# Editing a minibinder against a Cytobacillus response regulator

The starting design is a 75-residue minibinder with an acidic leading loop and two helices. It lies against a mostly helical face of its target, a response regulator receiver domain-containing protein from Cytobacillus.

Target sequence: MNRDTIMVIHEKSPFQDGLVKLIDLKFGHLFKVIKTETSKLQLYENGCVPKLIILEKVINPKTVEFLIKMRNMGSKLILVTLDASEITELELNLFNAFLVKNMRTSEMLKVMEDLLDYKESYVHPDFGDIFLKKLINA

Starting design: DEDEDDYDDEEDDYGLTEVERFERAHMRRFNRLVRRSKRIIARNGGRLKDALLEIAERFFDIMMLEIDEFRRRNQ

This is the structural model for those sequences.
């Protein structure tokens, strides 16, 4: 069956491994959940376009290039970070949603559900100061 | 939805740090919980999904707090 896709791009860790399993538990009957690494993104460049792409950080230009392509094709990009103060200008302009790792997991999954359904963006309150600074300086 | 990322093999603990062992032990318990949840949901035609998801979410939140605390105490 041709289900839409949710993609998680992470290095292997308990947080990412567990989050993928919870996303699959909540959404797996409607979405195919793919876990992949930045080194393997070329395998997906000419395939399906995920509805959601979740990752912790943007490390290299190839990852950025992939994310821009997927966003332009309709993907919504979710950044999950430990520290909101560390996000870059590139990340601010690239992502639809900004989450922190210490959110309750039920809240993270609710954000994902809302983005799949009707929302175009989400900004966790911890990002408020940096978004305000960027708006003032633009 | 094939789950090939498996922390169930206790023999793979050789050479791991204390933190890594702690993490793997918690992940094994969580993975078992998720597997059982999937089986129960499938067996019951999707009933109980919301309840089992809530349990798994709370387990994961507690697990991550415990792992983070253990990391701080050992770093």
């Amino acid at each position: 069956m041709n289900r839409d896709t949710i993609m998680v791009i992470h290095e292997k860790s308990p947080f990412q491994d567990g989050l993928v399993k919870l996303i699959d538990l909540k959404f797996g009957h409607l979405f195919k959940v793919i876990k992949t690494e930045t080194s393997k993104l070329q395998l997906y460049e000419n395939g399906c376009v995920p509805k959601l792409i979740i990752l912790e950080k943007v490390i290299n230009p190839k990852t950025v290039e992939f994310l821009i392509k997927m966003r332009n094709m309709g993907s919504k990009l979710i950044l999950v970070t430990l520290d909101a103060s560390e996000i870059t200008e590139l990340e601010l302009n690239l992502f639809n949603a900004f989450l922190v790792k210490n959110m309750r997991t039920s809240e993270m999954l609710k954000v994902m559900e809302d983005l799949l359904d009707y929302k175009e963006s989400y900004v966790h309150p911890d990002f408020g100061d940096i978004f305000l600074k960027k708006l003032i300086n633009a | 939805d094939e789950d090939e990322d498996d922390y169930d093999d206790e023999e793979d603990d050789y050479g791991l740090t204390e933190v890594e062992r702690f993490e793997r032990a918690h992940m094994r318990r969580f993975n078992r919980l998720v597997r059982r949840s999937k089986r129960i949901i499938a067996r019951n035609g999707g009933r109980l999904k919301d309840a089992l998801l809530e349990i798994a979410e709370r387990f994961f939140d507690i697990m991550m707090l415990e792992i983070d605390e253990f990391r701080r105490r050992n770093q």

The binder's first helix runs from Glu23 and Met27, on target Pro14, past Phe30 to Lys38, which forms a salt bridge with target Asp24. Its second helix sets Leu53 against target Leu25, Phe60 against target Phe15 and Leu22, and Asp61 against target Thr105.

All structures and outcomes here are computed, not measured. Each round edits the current lead, initially the starting design. Residues belong to the binder unless marked as the target's.

## Round 1

Q: What does M27V+F30G+D61P do?

A: It ranks far lower, with no reliable placement on the target. In the lead, Met27 touches target Pro14 and Asp17, Phe30 covers target Gly18, Lys21 and Leu22, and Asp61 hydrogen-bonds to target Thr105. Glycine and proline may also destabilize the helices, but no edit can be singled out.

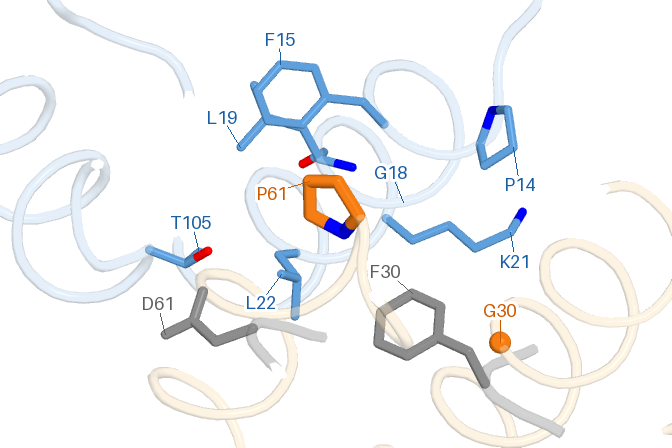
F30G+D61P, laid onto the earlier design's pose near target Gly18, Leu22 and Thr105, with old side chains gray, new ones orange and target residues blue. Here and below, any dashes link polar atoms that lie close in one sampled model; the text follows the consensus of the predictions, so the two can differ.

## Round 2

Q: How does E23Y+K49Y fare?

A: Computed binding goes down sharply. Glu23 ordinarily meets target Pro14, while Lys49 hydrogen-bonds to target His29 and the backbone of target Lys26. Rigid rings may fit poorly where flexible chains sat, though the variant yields no dependable complex to inspect.

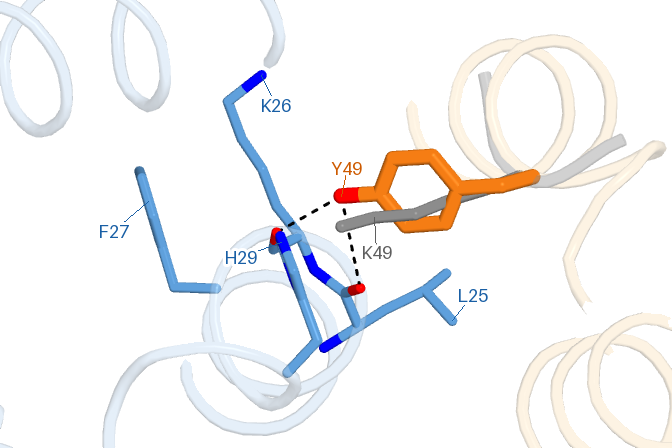
K49Y beside target Lys26 and His29.

## Round 3

Q: What follows from A56Y+F60L?

A: The predicted effect is strongly negative, and the binder's position becomes uncertain. In the lead, Ala56 grazes target Leu22 and Leu25, and Phe60 rests against target Phe15, Gly18, Leu22 and Thr105. Tyrosine may crowd the first site, leucine may underfill the second, or both.

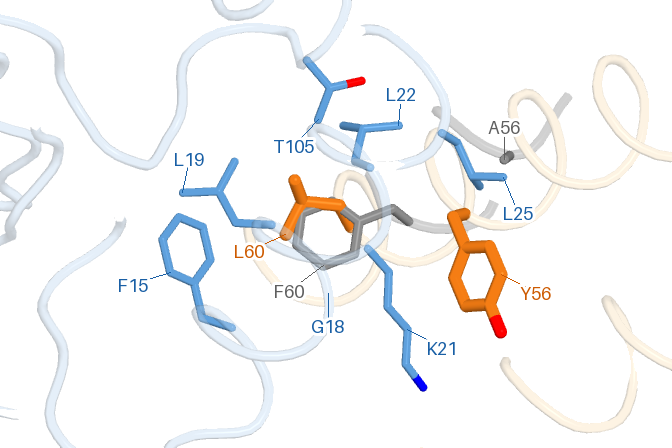
A56Y+F60L near target Phe15, Leu22 and Leu25.

## Round 4

Q: How does D1H+D61H compare with the current lead?

A: It ranks much lower. Position 1 makes no lasting target contact either way. His61 trades aspartate's hydrogen bonds to target Thr105 for one to the backbone of target Met103, and leans on target Arg104. A compact carboxylate probably suits the threonine's backbone and hydroxyl better than a ring does.

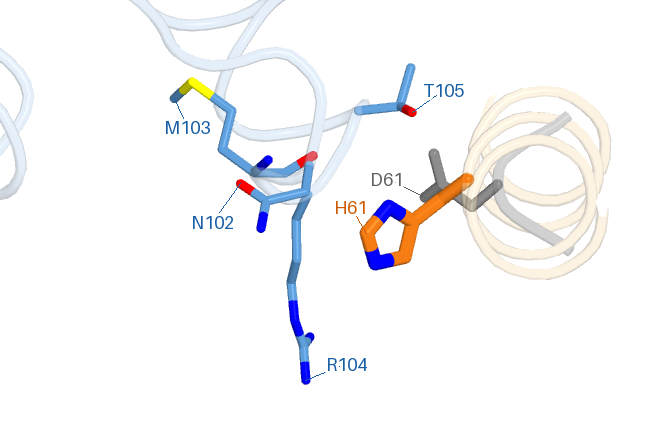
D61H beside target Met103, Arg104 and Thr105.

## Round 5

Q: What is the effect of D1S+E10G+M27A?

A: The combination is predicted to diminish binding. Neither loop position engages the target before or after, while Ala27 loses methionine's contacts with target Pro14 and Asp17. Lost reach is the likeliest cause, although the loop edits may contribute.

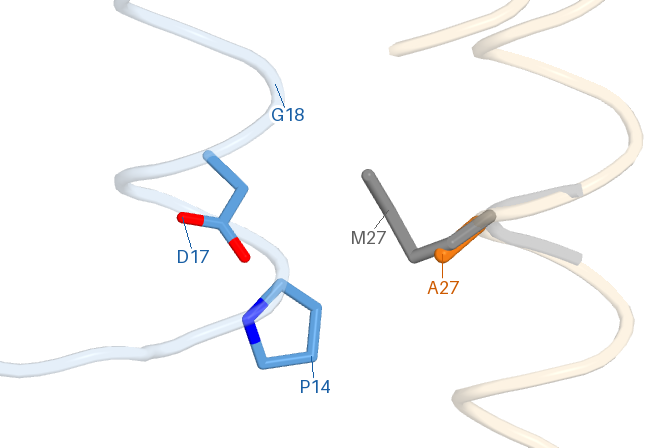
M27A near target Pro14 and Asp17.

## Round 6

Q: Where does D5E+Y7S+D61W rank?

A: Far lower than the current lead. Glu5 loses a glancing contact with target Lys21, and Ser7 loses tyrosine's hydrogen bond to target Asp17. Trp61 lies against target Arg104, giving up the bonds to target Thr105. Phe30 also leaves target Lys21, and Met64 leaves target Pro14. Bulk seems a poor substitute for well-placed polar groups.

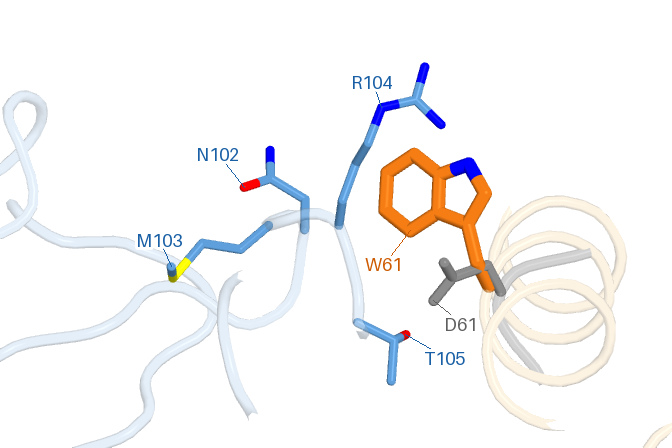
D61W beside target Arg104 and Thr105.

## Round 7

Q: What happens with E23W+I67F?

A: Computed binding goes down. Trp23 touches target Pro14 as glutamate did, and Phe67 presses on that proline where isoleucine only brushed it. Met27, however, loses its own contact there, so the larger rings may be displacing a useful neighbour.

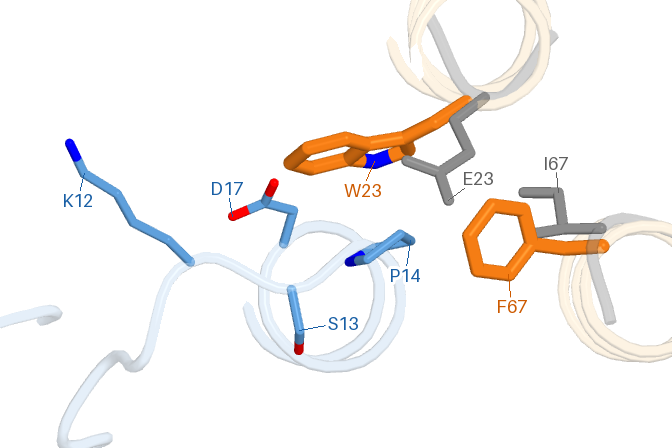
E23W+I67F around target Pro14.

## Round 8

Q: How does M27P+F60V+D61R turn out?

A: It is predicted to be highly deleterious, and no trustworthy arrangement emerges. The replaced residues contact target Pro14, Phe15 and Thr105, among others. Proline could distort the first helix, valine offers less surface than phenylalanine, and arginine could repel target Arg104.

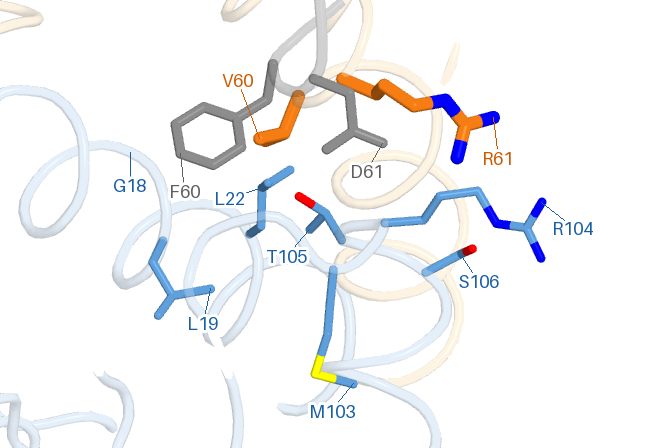
F60V+D61R, laid onto the earlier design's pose near target Leu22, Arg104 and Thr105.

## Round 9

Q: What does D8G+R21K do?

A: It is predicted to boost binding, and both edits carry forward in the new lead. Neither position 8, in the loop, nor position 21, in the first helix, holds a stable target contact before or after. The contacts do not explain the gain.

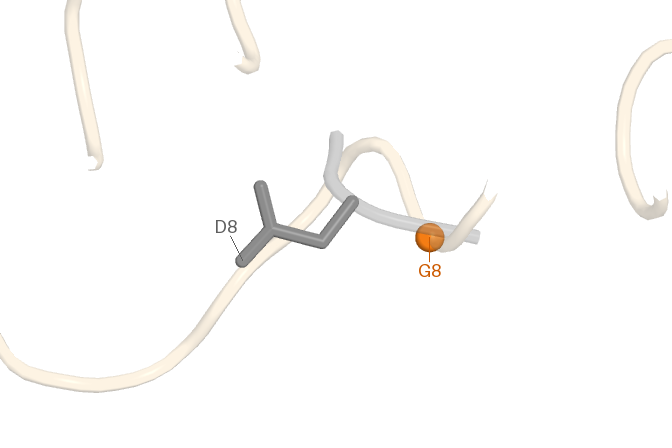
D8G, with no target residue near enough to draw.

## Round 10

Q: What follows from F30I+A56L?

A: Computed binding goes down steeply, leaving the complex poorly defined. Phe30 normally lies over target Gly18, whose lack of a side chain leaves room for a flat ring. Branched isoleucine may cover that patch badly, while Leu56 may be too large where alanine just reaches target Leu22 and Leu25.

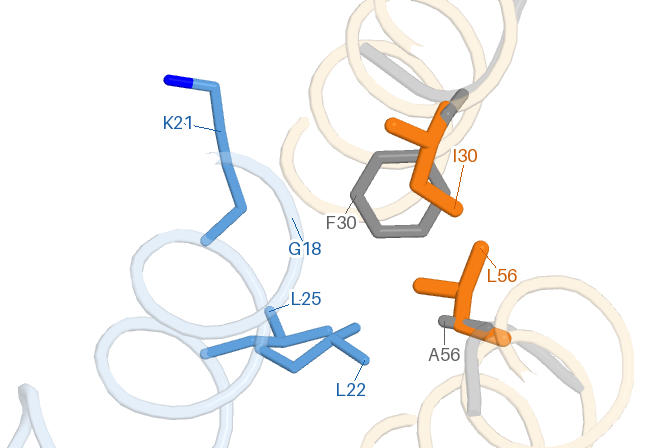
F30I+A56L near target Gly18, Leu22 and Leu25.

## Round 11

Q: How does Y7F+A56Q+E57Q fare?

A: The predicted effect is large and negative. Phe7 lacks tyrosine's hydroxyl and no longer holds target Asp17. Gln56 meets target Leu25 more fully than alanine did, Gln57 keeps glutamate's contacts with target Ser106 and Leu109, and Asp61 sits less snugly on target Thr105. The missing hydrogen bond or crowding at position 56 could be responsible.

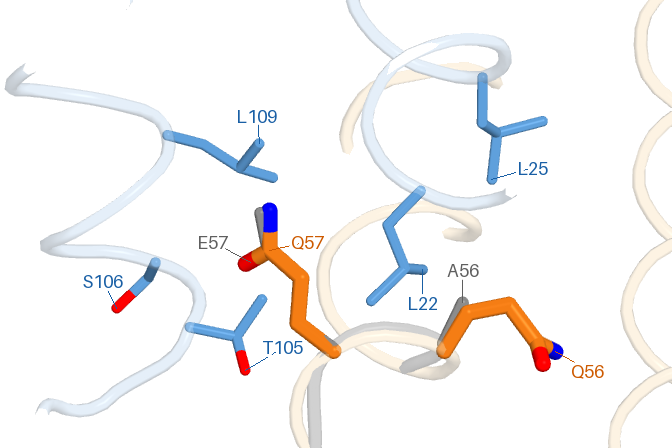
A56Q+E57Q beside target Leu25, Ser106 and Leu109.

## Round 12

Q: Where does E2K+M27N+N31W rank?

A: It ranks far lower, without a credible bound structure. In the lead, Glu2 has no regular target partner, Met27 meets target Pro14 and Asp17, and Asn31 meets target Lys21. Short, polar asparagine may fail to replace methionine's packing, and tryptophan may be too bulky.

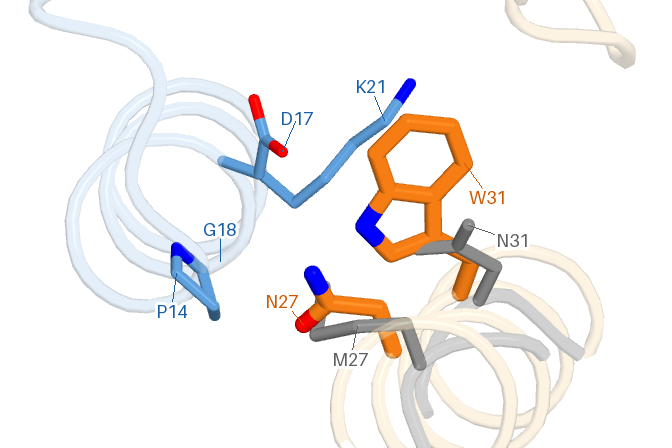
M27N+N31W near target Pro14, Asp17 and Lys21.

## Round 13

Q: What is the effect of L53Y+D61E?

A: The pair is predicted to diminish binding greatly. Glu61 keeps the hydrogen bonds to target Thr105 and adds a salt bridge with target Arg104, while Tyr53 retains leucine's contacts with target Leu25 and Lys26. Yet Lys49 releases target Lys26, and Asn31 leaves target Lys21. Either larger side chain may shift the helices, so an attractive local gain can mislead.

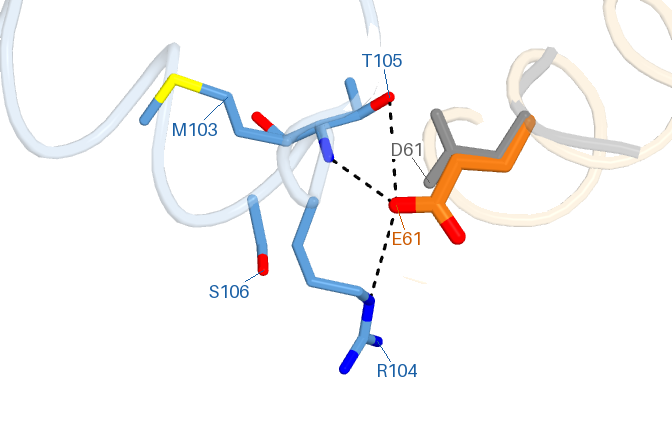
D61E beside target Arg104 and Thr105.

## Round 14

Q: What happens with N31T+F60W?

A: Computed binding goes far down. Thr31 still meets target Lys21. Trp60 keeps target Phe15, Gly18 and Leu22 but loses target Thr105, and Met64 comes off target Pro14. Asp5 gains a salt bridge with target Lys35 while nearing the like-charged target Asp17. The bigger ring may fit badly, though its effect is not isolated.

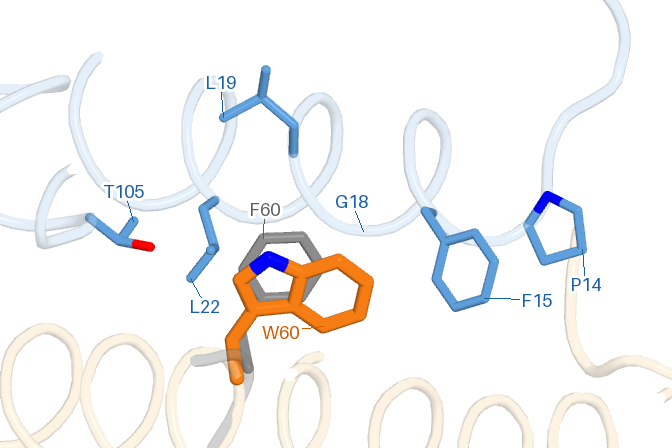
F60W among target Phe15, Gly18, Leu22 and Thr105.

## Round 15

Q: How does V34L+K49R compare with the current lead?

A: It is predicted to be roughly neutral and is not kept. Leu34 meets target Lys21 more fully than valine, and Ile41 reaches target Leu25, but Phe30 loses that lysine. Arg49 rests against target His29 without the former hydrogen bonds to target Lys26 and His29. Gains and losses may cancel.

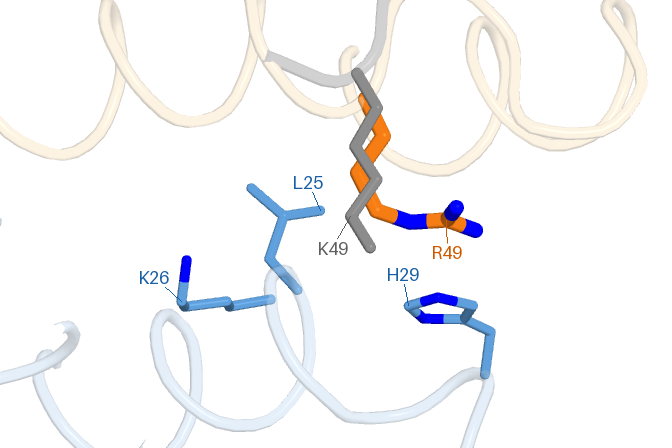
K49R near target Lys26 and His29.

## Round 16

Q: How does D13L+I55A+F59Y turn out?

A: The predicted effect is positive, and all three edits join the lead. Position 13 is in the loop and the others are in the second helix; none contacts the target consistently, before or after. Glu57 gains close contact with target Thr105 as Asp61 loses it, though its hydrogen bonds remain. This exchange does not clearly explain the improvement.

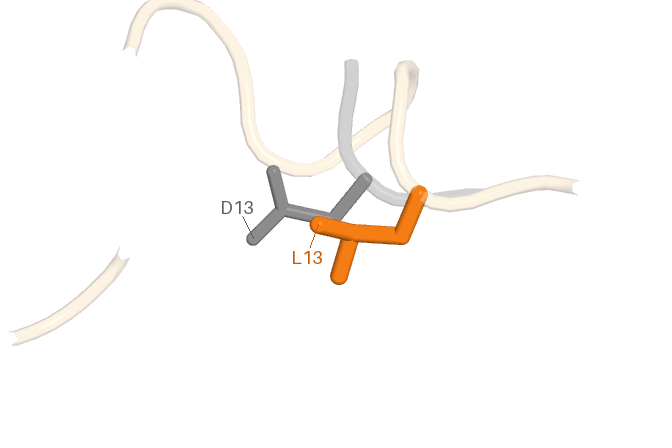
D13L, with no target residue close enough to show.

## The final design

The best design carries D8G+D13L+R21K+I55A+F59Y and ranks far higher than the start, with a confidently predicted interface.

Final sequence: DEDEDDYGDEEDLYGLTEVEKFERAHMRRFNRLVRRSKRIIARNGGRLKDALLEAAERYFDIMMLEIDEFRRRNQ

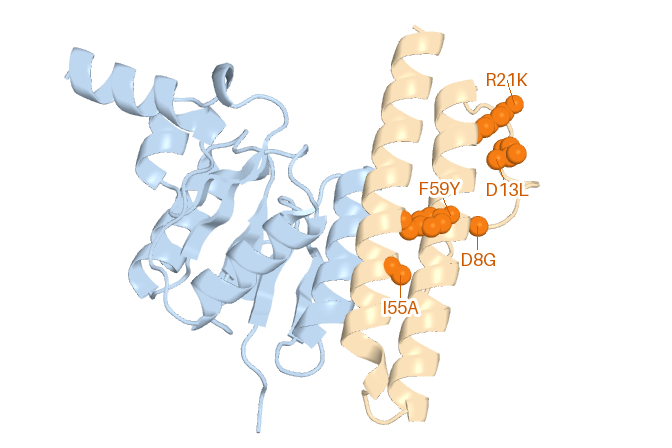
The whole final complex, with the target pale blue, the binder pale orange and side chains that differ from the start as orange spheres.

## What this target wants from a binder

The predictions favor a closely fitted nonpolar centre: phenylalanines at 30 and 60 over target Gly18 and Leu22, flexible methionine at 27 on target Pro14, and small alanine at 56. Leu53 and Met64 extend that surface. At the edges, they favor a short carboxylate at 61 for target Thr105 and a hydrogen-bonding tyrosine at 7 for target Asp17. Positions 34 and 49 appear to tolerate conservative edits made together.

Because every round combines edits, these preferences are inferences. The predicted gains come from positions without lasting target contacts, which argues for preserving the interface and varying its surroundings. The predictions disfavor shrinking the central side chains, adding bulk at 56, 60 or 61, crowding target Pro14 with rings, and putting glycine or proline into the contacting helices.